Scientist: What surface does this nanobody cover on its target, a Tir chaperone (CesT) family protein from Lonsdalea?

The target sequence is: MTESRLIDVENGAAFIAAMNRQQPTRWLAQSGIELRFQFGELDGWALELSIEPGRQYPGLLRQILSRRYDRDAETEGAHIFLRETNVLTIGWLLRQPAVEYPQVVRELFQLAGVECEALERTD

The starting binder is: QLQLVESGGGLVQAGGSMRLSCAASGSVYNYGTGWHRQAPGKQRELVAAILGGMPFYDDSVKGRFTISRDNTKNTVYLQMNSLKVEDTAVYYCARLGLGRGRYELYWGQGTQVTVSS

The two are predicted to dock like this:
Amino acid sequence: MTESRLIDVENGAAFIAAMNRQQPTRWLAQSGIELRFQFGELDGWALELSIEPGRQYPGLLRQILSRRYDRDAETEGAHIFLRETNVLTIGWLLRQPAVEYPQVVRELFQLAGVECEALERTD
Amino acid sequence: QLQLVESGGGLVQAGGSMRLSCAASGSVYNYGTGWHRQAPGKQRELVAAILGGMPFYDDSVKGRFTISRDNTKNTVYLQMNSLKVEDTAVYYCARLGLGRGRYELYWGQGTQVTVSS
Repeated sequence: MTESRLIDVENGAAFIAAMNRQQPTRWLAQSGIELRFQFGELDGWALELSIEPGRQYPGLLRQILSRRYDRDAETEGAHIFLRETNVLTIGWLLRQPAVEYPQVVRELFQLAGVECEALERTD
Repeated sequence: QLQLVESGGGLVQAGGSMRLSCAASGSVYNYGTGWHRQAPGKQRELVAAILGGMPFYDDSVKGRFTISRDNTKNTVYLQMNSLKVEDTAVYYCARLGLGRGRYELYWGQGTQVTVSS
């Protein structure tokens, strides 16, 4: 499988716009906090939020699990894993096109305990 | 492609100990593994989980249960001490999900733990 090149964006609104275009993208939202949107091996778009070791603390996993998100029966839950060098990643496997991207991105920030910037442009 | 197989259950008297094993067909370090249990007539509940060096325990088992892993054997263990009749359930291991098991494409078949008074 050929890896898609991730396009760097500078803010949440640009990240949402890239998701709407189905464009693989990366957003360094804060120091030590990164989001990625890319097509994964499970035949779906993966939306992931990553937390570098410098932002991790001993109770982080417990806090993430305690913020367990409860959706109706038709939604999928988030998964959690480590990427290389102990980067804690929480993510969604998104089934297109019924997904509300801004809401799902906000949910990842909430699960991580990290404040989310505005995701909509203000004109 | 990930497969999880539980073993180690059985019958034990209250106050006793038991160790459950969850053998995985792939790495257990990078993906969280959770032990769940389901008692008769109840919903399945997460009891303990481990991701990297970070364990989690439900309050009902904290201090009595210990989760660990052996990366060379791709196996996660649940050591259960000071067992109570209330711990009687079928125990399942699964890839750690943050939802109510909606990502659990990789549930094992379960292993029965019965604690007698």

Colleague: It covers a largely hydrophobic patch where a helix lies beside beta strands. The binder's CDR2 residues Leu51, Met54 and Phe56 rest there, along with Tyr29 and Tyr31 of CDR1 and Leu96 and Leu98 of CDR3. Numbering is sequential along each chain, not by an antibody scheme. All structures and binding effects here are computed, not measured. Each step compares one mutation with the baseline, the best design so far.

Scientist: How would you categorise L51I: affinity-enhancing, affinity-reducing or affinity-neutral?

Colleague: Strongly affinity-reducing, by prediction. Leu51 nestles among the target's Leu61, Ile80, Phe81, Leu82 and Leu88, whereas the isoleucine variant has no reliable placement. Isoleucine is similarly hydrophobic but branches nearer the backbone, so its shape may fit this baseline poorly.

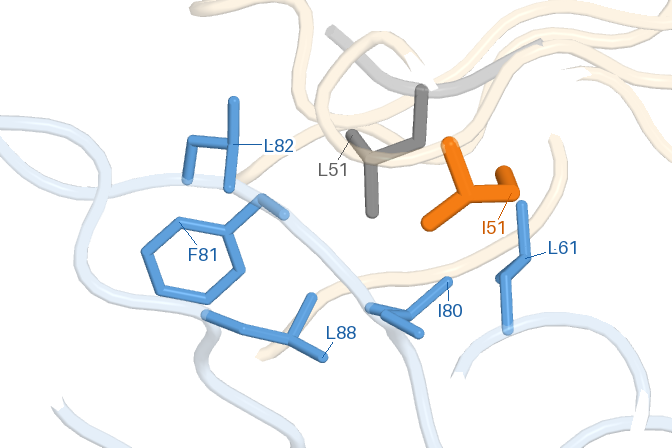
L51I is laid onto the baseline pose, with the old side chain gray, the new one orange, and target Leu61, Ile80, Phe81, Leu82 and Leu88 blue. Here and below, any dashes link polar atoms that lie close in one sampled model; the discussion ignores those that don't recur across predictions.

Scientist: Assuming the G97R variant were built, would it beat the baseline?

Colleague: Probably not; it is predicted to fall far short. Gly97 in CDR3 only grazes the target's Ala78, and with arginine no convincing complex emerges. The loop may need glycine's small size or flexibility.

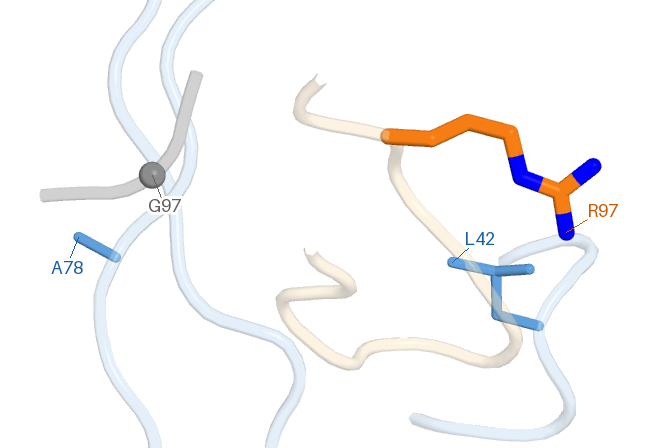
G97R is laid onto the baseline pose near target Leu42 and Ala78.

Scientist: Does L51V hurt or help binding?

Colleague: It hurts predicted binding badly, leaving the binder's position uncertain. Valine is shorter than leucine and may fail to span the space between the target's helical Leu61 and its strand residues.

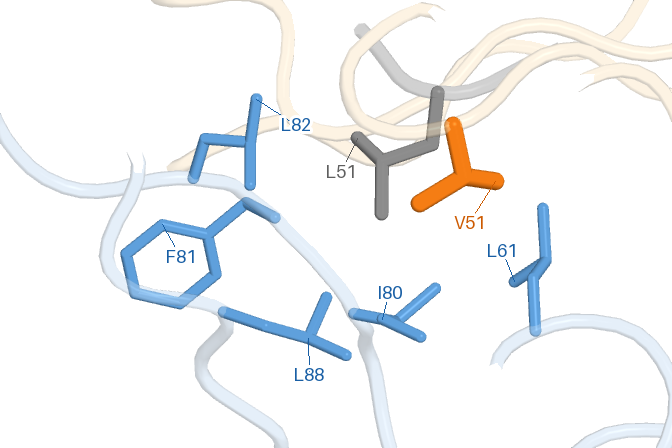
L51V is overlaid on the baseline pose with target Leu61, Ile80, Phe81, Leu82 and Leu88.

Scientist: I'm deciding whether to order L51F. Does it bind better or worse than the baseline?

Colleague: Much worse; expected binding drops, and no dependable arrangement remains. Phenylalanine preserves the hydrophobic character, but its rigid ring may be too bulky where leucine meets the target's Leu61 and Ile80.

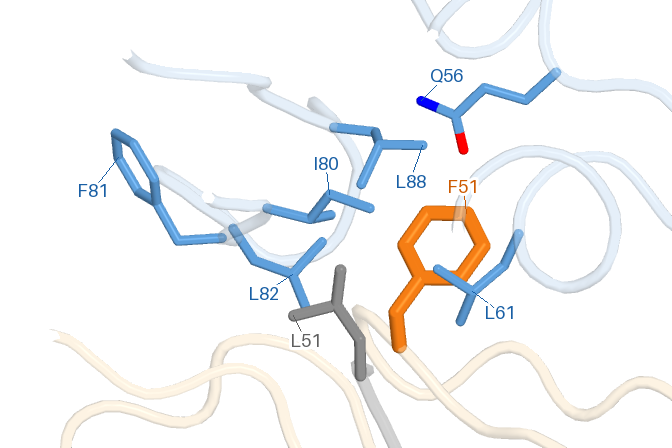
L51F is shown with target Gln56, Leu61, Ile80, Phe81, Leu82 and Leu88.

Scientist: Is L96I affinity-enhancing, reducing or neutral?

Colleague: Sharply affinity-reducing, as modelled. Leu96 in CDR3 lies against the target's Leu65 and Ile80, linking helix and strand. The variant cannot be placed reliably, perhaps because moving the branch point spoils that link.

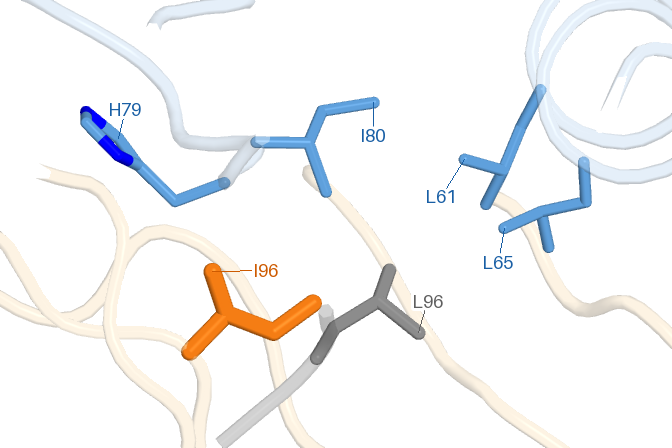
L96I is laid onto the baseline pose beside target Leu61, Leu65, His79 and Ile80.

Scientist: Would an L96F variant outdo the baseline?

Colleague: Probably not; its computed binding is far poorer. No trustworthy contacts replace leucine's with the target's Leu65 and Ile80. A broad, flat ring may sit badly between those aliphatic side chains.

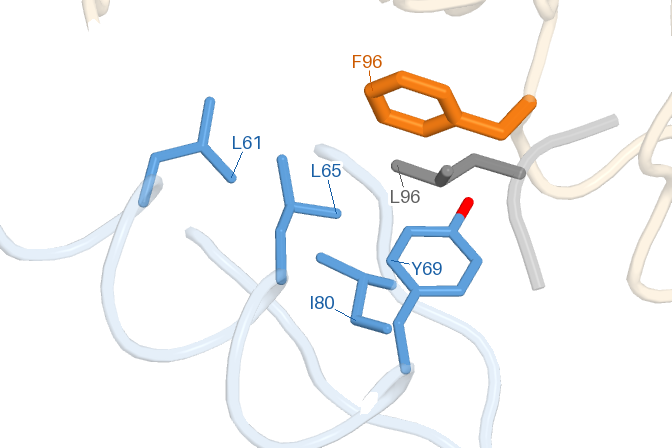
L96F is shown with target Leu61, Leu65, Tyr69 and Ile80.

Scientist: Say whether L96Y hurts or helps.

Colleague: It hurts greatly in the prediction, with no settled binding mode. Tyrosine brings a ring and a polar hydroxyl to leucine's hydrophobic spot. Together, the three replacements suggest that this baseline depends on leucine's particular shape.

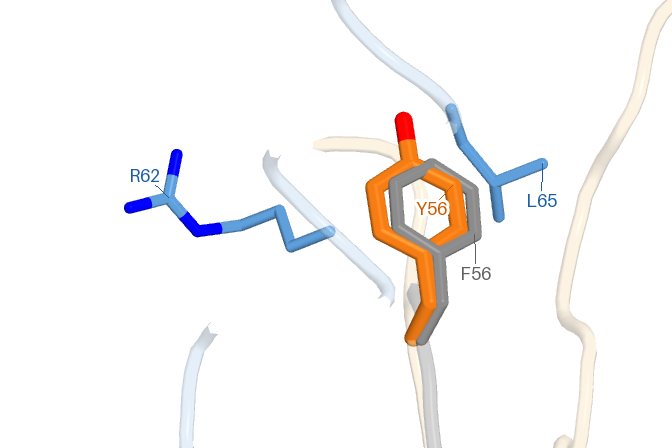
L96Y appears beside target Leu61, Leu65 and Ile80.

Scientist: If I order F56Y, should I expect better or worse binding?

Colleague: Worse; predicted binding drops steeply. Phe56 leans on Arg62 and Leu65 of the target helix, while the tyrosine variant finds no credible fit. The added hydroxyl may be hard to accommodate in this baseline.

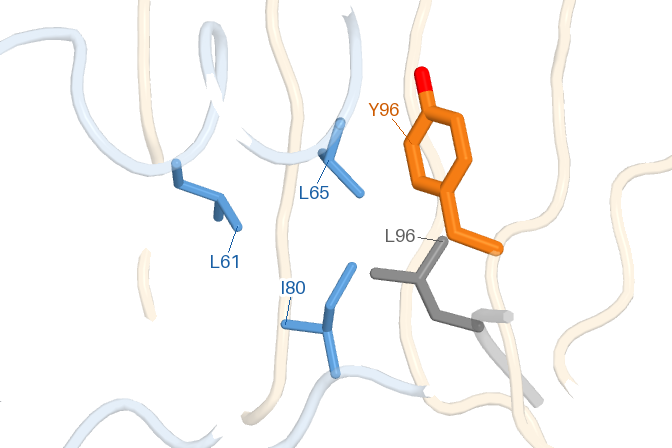
F56Y is overlaid on the baseline pose with target Arg62 and Leu65.

Scientist: Which affinity category does G99R fall into?

Colleague: Affinity-reducing, by a large computed margin. Gly99 in CDR3 just brushes the target's Tyr69, Gly77 and Ala78, and arginine leaves the complex ill-defined. With little packing to lose, crowding or restricted loop geometry seems a plausible cause.

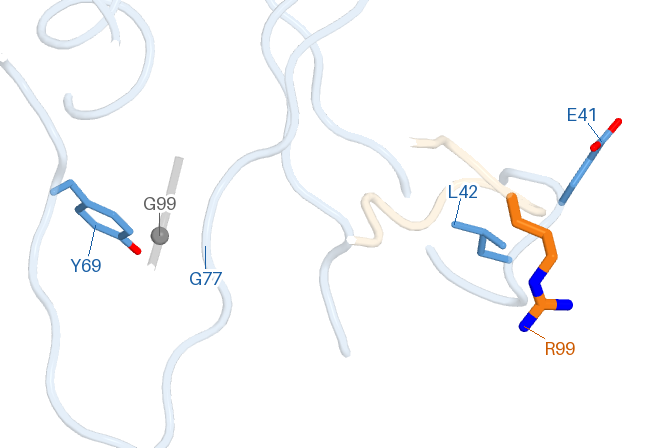
G99R is laid onto the baseline pose near target Glu41, Leu42, Tyr69 and Gly77.

Scientist: Suppose R100N were built. Would it beat the baseline?

Colleague: Probably not; it is expected to trail far behind. Arg100 in CDR3 hardly reaches the target's Asp70, and the asparagine variant has no clear placement. Losing a positive charge near an acidic residue might matter, but so faint a contact doesn't explain the size of the drop.

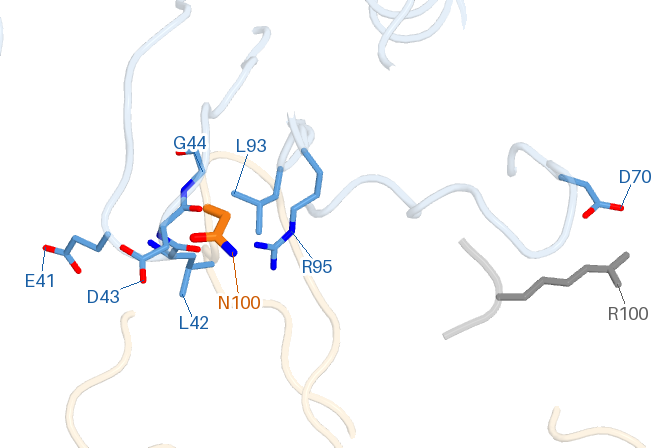
R100N is overlaid on the baseline pose with target residues including Glu41, Asp43 and Asp70.

Scientist: Does G32L hurt or help?

Colleague: It helps predicted binding greatly and becomes the baseline. Gly32 in CDR1 scarcely meets the target's Ile80, whereas leucine presses against Leu61, Leu65 and Ile80, probably filling a hydrophobic gap between helix and strand.

The binder also shifts. Its Asn30 gains packing with target Leu82, its Phe56 reaches target Leu61, and its framework Asp59 forms a salt bridge with target Arg62. In exchange, its Leu51, Leu96 and Leu98 lose the target's Leu88, Leu65 and Ile64, respectively.

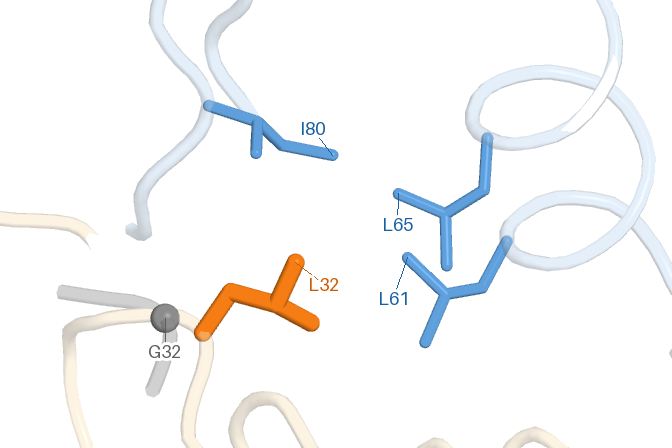
G32L is shown with target Leu61, Leu65 and Ile80.

Scientist: I'm considering L51I on this baseline. Does it bind better or worse?

Colleague: Better; modelled binding improves, so Ile51 is carried forward with Leu32. Isoleucine keeps leucine's target partners, Leu61, Ile80, Phe81 and Leu82. As the pose adjusts, binder Tyr29 settles against target Asn86, and binder Leu98 picks up target His79 while binder Leu96 leaves it.

The same mutation is strongly unfavorable alongside Gly32, so its effect depends on position 32. Perhaps Leu32 seats the binder in a way that suits isoleucine's shape.

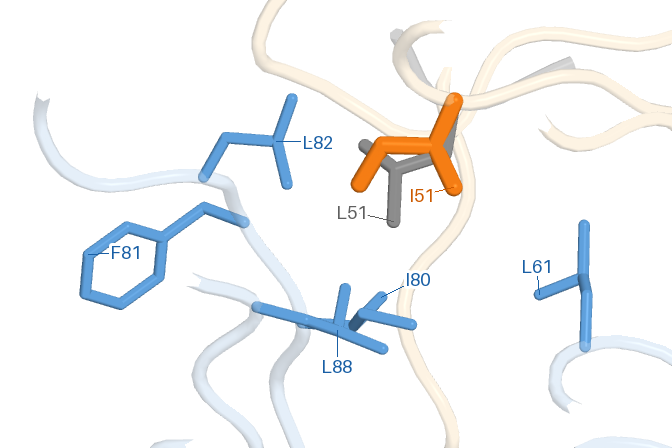
L51I is shown among target Leu61, Ile80, Phe81, Leu82 and Leu88.

Scientist: Categorise M54L: enhancing, reducing or neutral?

Colleague: About affinity-neutral in the prediction, so Met54 stays. Methionine contacts the target's Leu61 and Leu88; leucine keeps Leu61 and trades Leu88 for Gln56. Either hydrophobic side chain seems adequate at this CDR2 position.

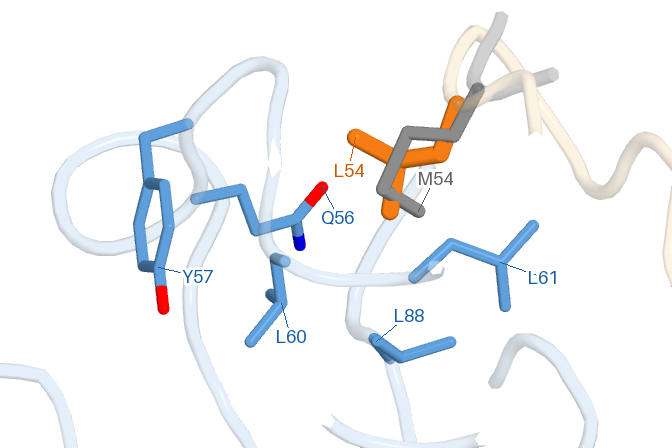
M54L appears with target Gln56, Tyr57, Leu60, Leu61 and Leu88.

Scientist: If G99F were made, would it surpass the baseline?

Colleague: Probably not; it is predicted to fall short. Glycine skims the target's Ala78, and phenylalanine only skims its Leu42. The binder moves, and its Tyr29 loses packing with target Asn86. The ring apparently disturbs the fit while burying little in return.

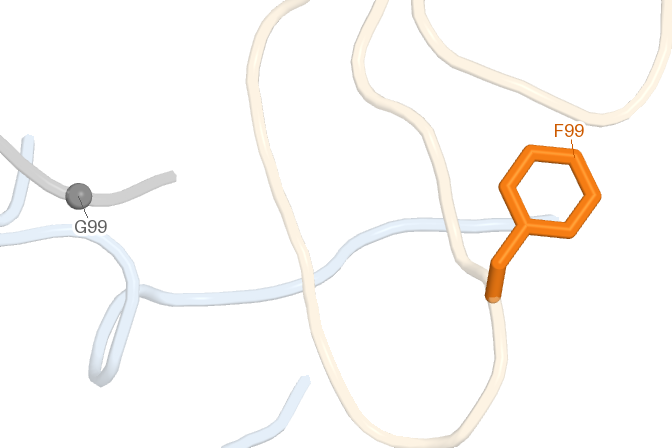
G99F is shown with the old binder laid onto the new pose and no target residue close enough to draw.

Scientist: Would I51R hurt or help?

Colleague: It hurts computed binding severely. Ile51 is surrounded by the target's Leu61, Ile80, Phe81 and Leu82, and the arginine variant lacks a dependable pose. Burying a long, charged side chain among those nonpolar groups is probably costly.

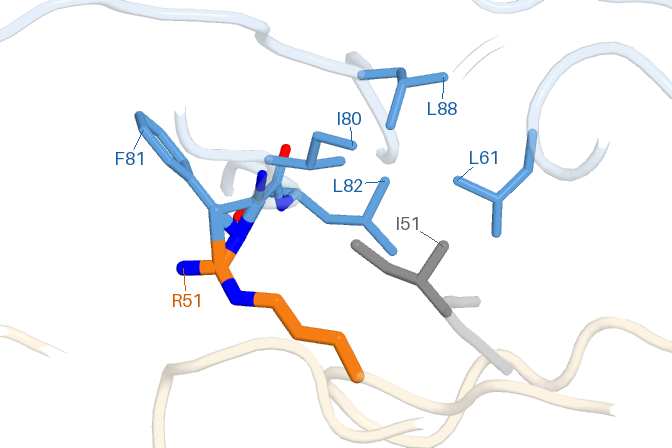
I51R is shown among target Leu61, Ile80, Phe81, Leu82 and Leu88.

Scientist: Before I order L32A, is it better or worse than the baseline?

Colleague: Far worse; predicted binding drops. In this baseline Leu32 rests on the target's Leu61 and Ile80, while alanine hardly reaches Ile80. The pose changes, and the binder's Tyr29, Met54 and Leu98 lose packing with target Asn86, Leu88 and His79, respectively. A methyl group seems too small to fill the gap.

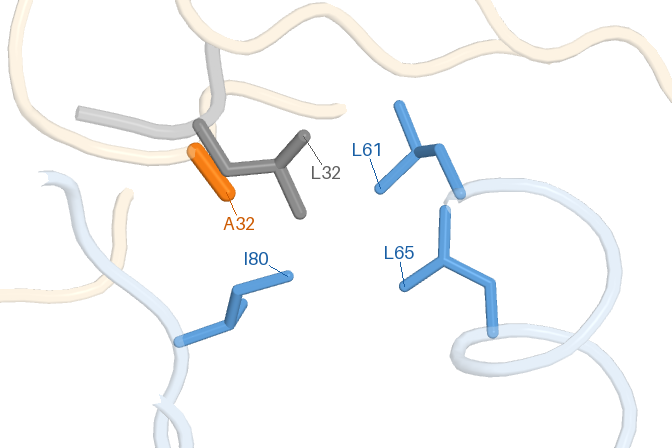
L32A appears beside target Leu61, Leu65 and Ile80.

Scientist: How would you categorise F56Y on the present baseline?

Colleague: Roughly affinity-neutral, as computed, so Phe56 stays. Both rings lie against the target's Leu61, Arg62 and Leu65. Unlike the starting design, the binder carrying Leu32 and Ile51 appears to tolerate the hydroxyl, though it gains nothing evident from it.

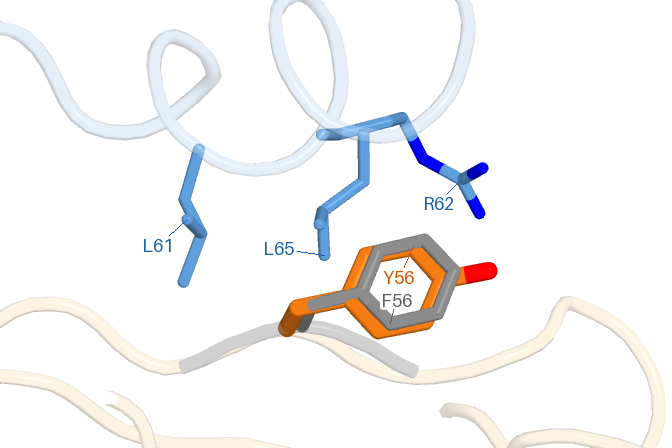
F56Y is shown with target Leu61, Arg62 and Leu65.

Scientist: Assuming L32I were built, would it beat the baseline?

Colleague: Probably not; the prediction puts it far behind. Leucine reaches the target's Leu61 and Ile80, but isoleucine yields no convincing complex. The two are the same size, so filling this space probably also requires branching farther from the backbone.

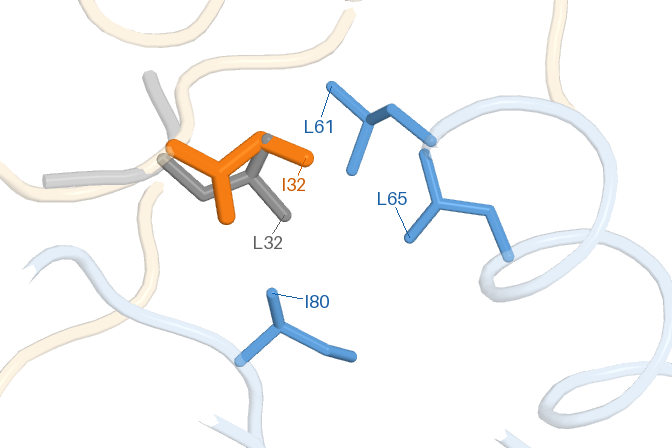
L32I appears with target Leu61, Leu65 and Ile80.

Scientist: Say whether G97L hurts or helps.

Colleague: It hurts modelled binding, so Gly97 stays. In this baseline the glycine backbone hydrogen-bonds to the target's Arg68. With leucine the binder shifts, and the position makes no consistent target contact. As with arginine here, a side chain may obstruct the loop's preferred shape.

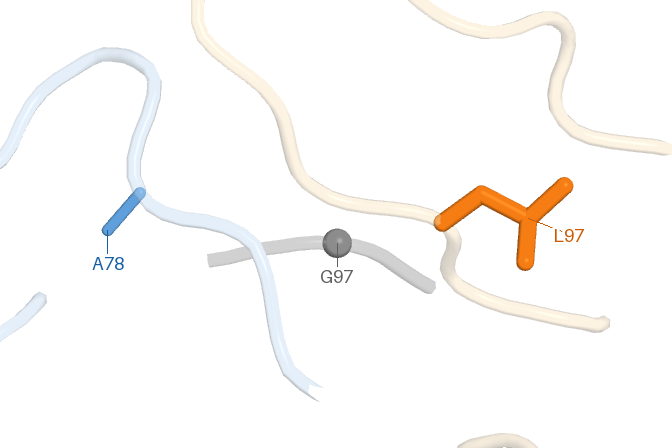
G97L is shown near target Ala78.

Scientist: Which design comes out best overall?

Colleague: G32L+L51I, which is predicted to bind far better than the start, with moderate confidence in its modelled interface.

Its sequence is: QLQLVESGGGLVQAGGSMRLSCAASGSVYNYLTGWHRQAPGKQRELVAAIIGGMPFYDDSVKGRFTISRDNTKNTVYLQMNSLKVEDTAVYYCARLGLGRGRYELYWGQGTQVTVSS

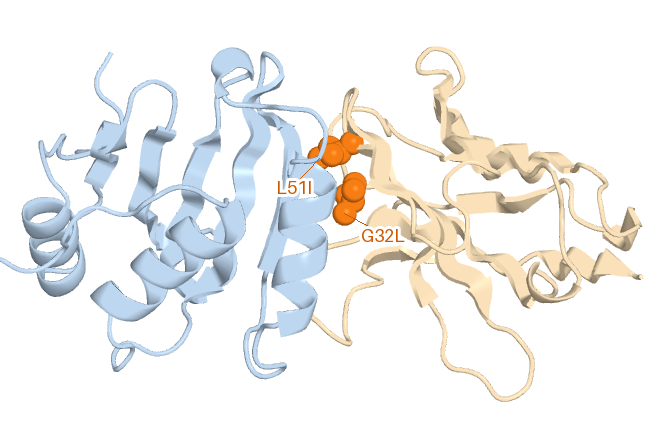
The whole complex shows the target in pale blue and the binder in pale orange, with the G32L+L51I side chains as orange spheres.

Scientist: What does this target want from a binder?

Colleague: The predictions favor closely fitted aliphatic side chains over the target's Leu61 and Ile80: leucine at binder position 32 and, once that is present, isoleucine at 51. Beside them, methionine or leucine serves at 54, and phenylalanine or, in the improved design, tyrosine at 56.

The modelled interface also includes positions that no step varies. The binder's Asn30 and Leu98 form backbone hydrogen bonds with target Leu82 and Ala78, and that leucine's side chain lies among target Ile64, Ile80 and Ile90. The binder's Tyr29 and Tyr31 cover target Leu82 and Phe81. Its Asp59 pairs with target Arg62, although its own Lys62 puts a like charge nearby.

In CDR3, the predictions favor keeping glycine at 97 and 99, along with Leu96 and Arg100, though those two are varied only in the starting design. They disfavor a tiny or beta-branched residue at 32 and a charged one such as arginine at 51. They also favor revisiting conservative mutations after the packing changes, since the same swap can fare differently on a new baseline.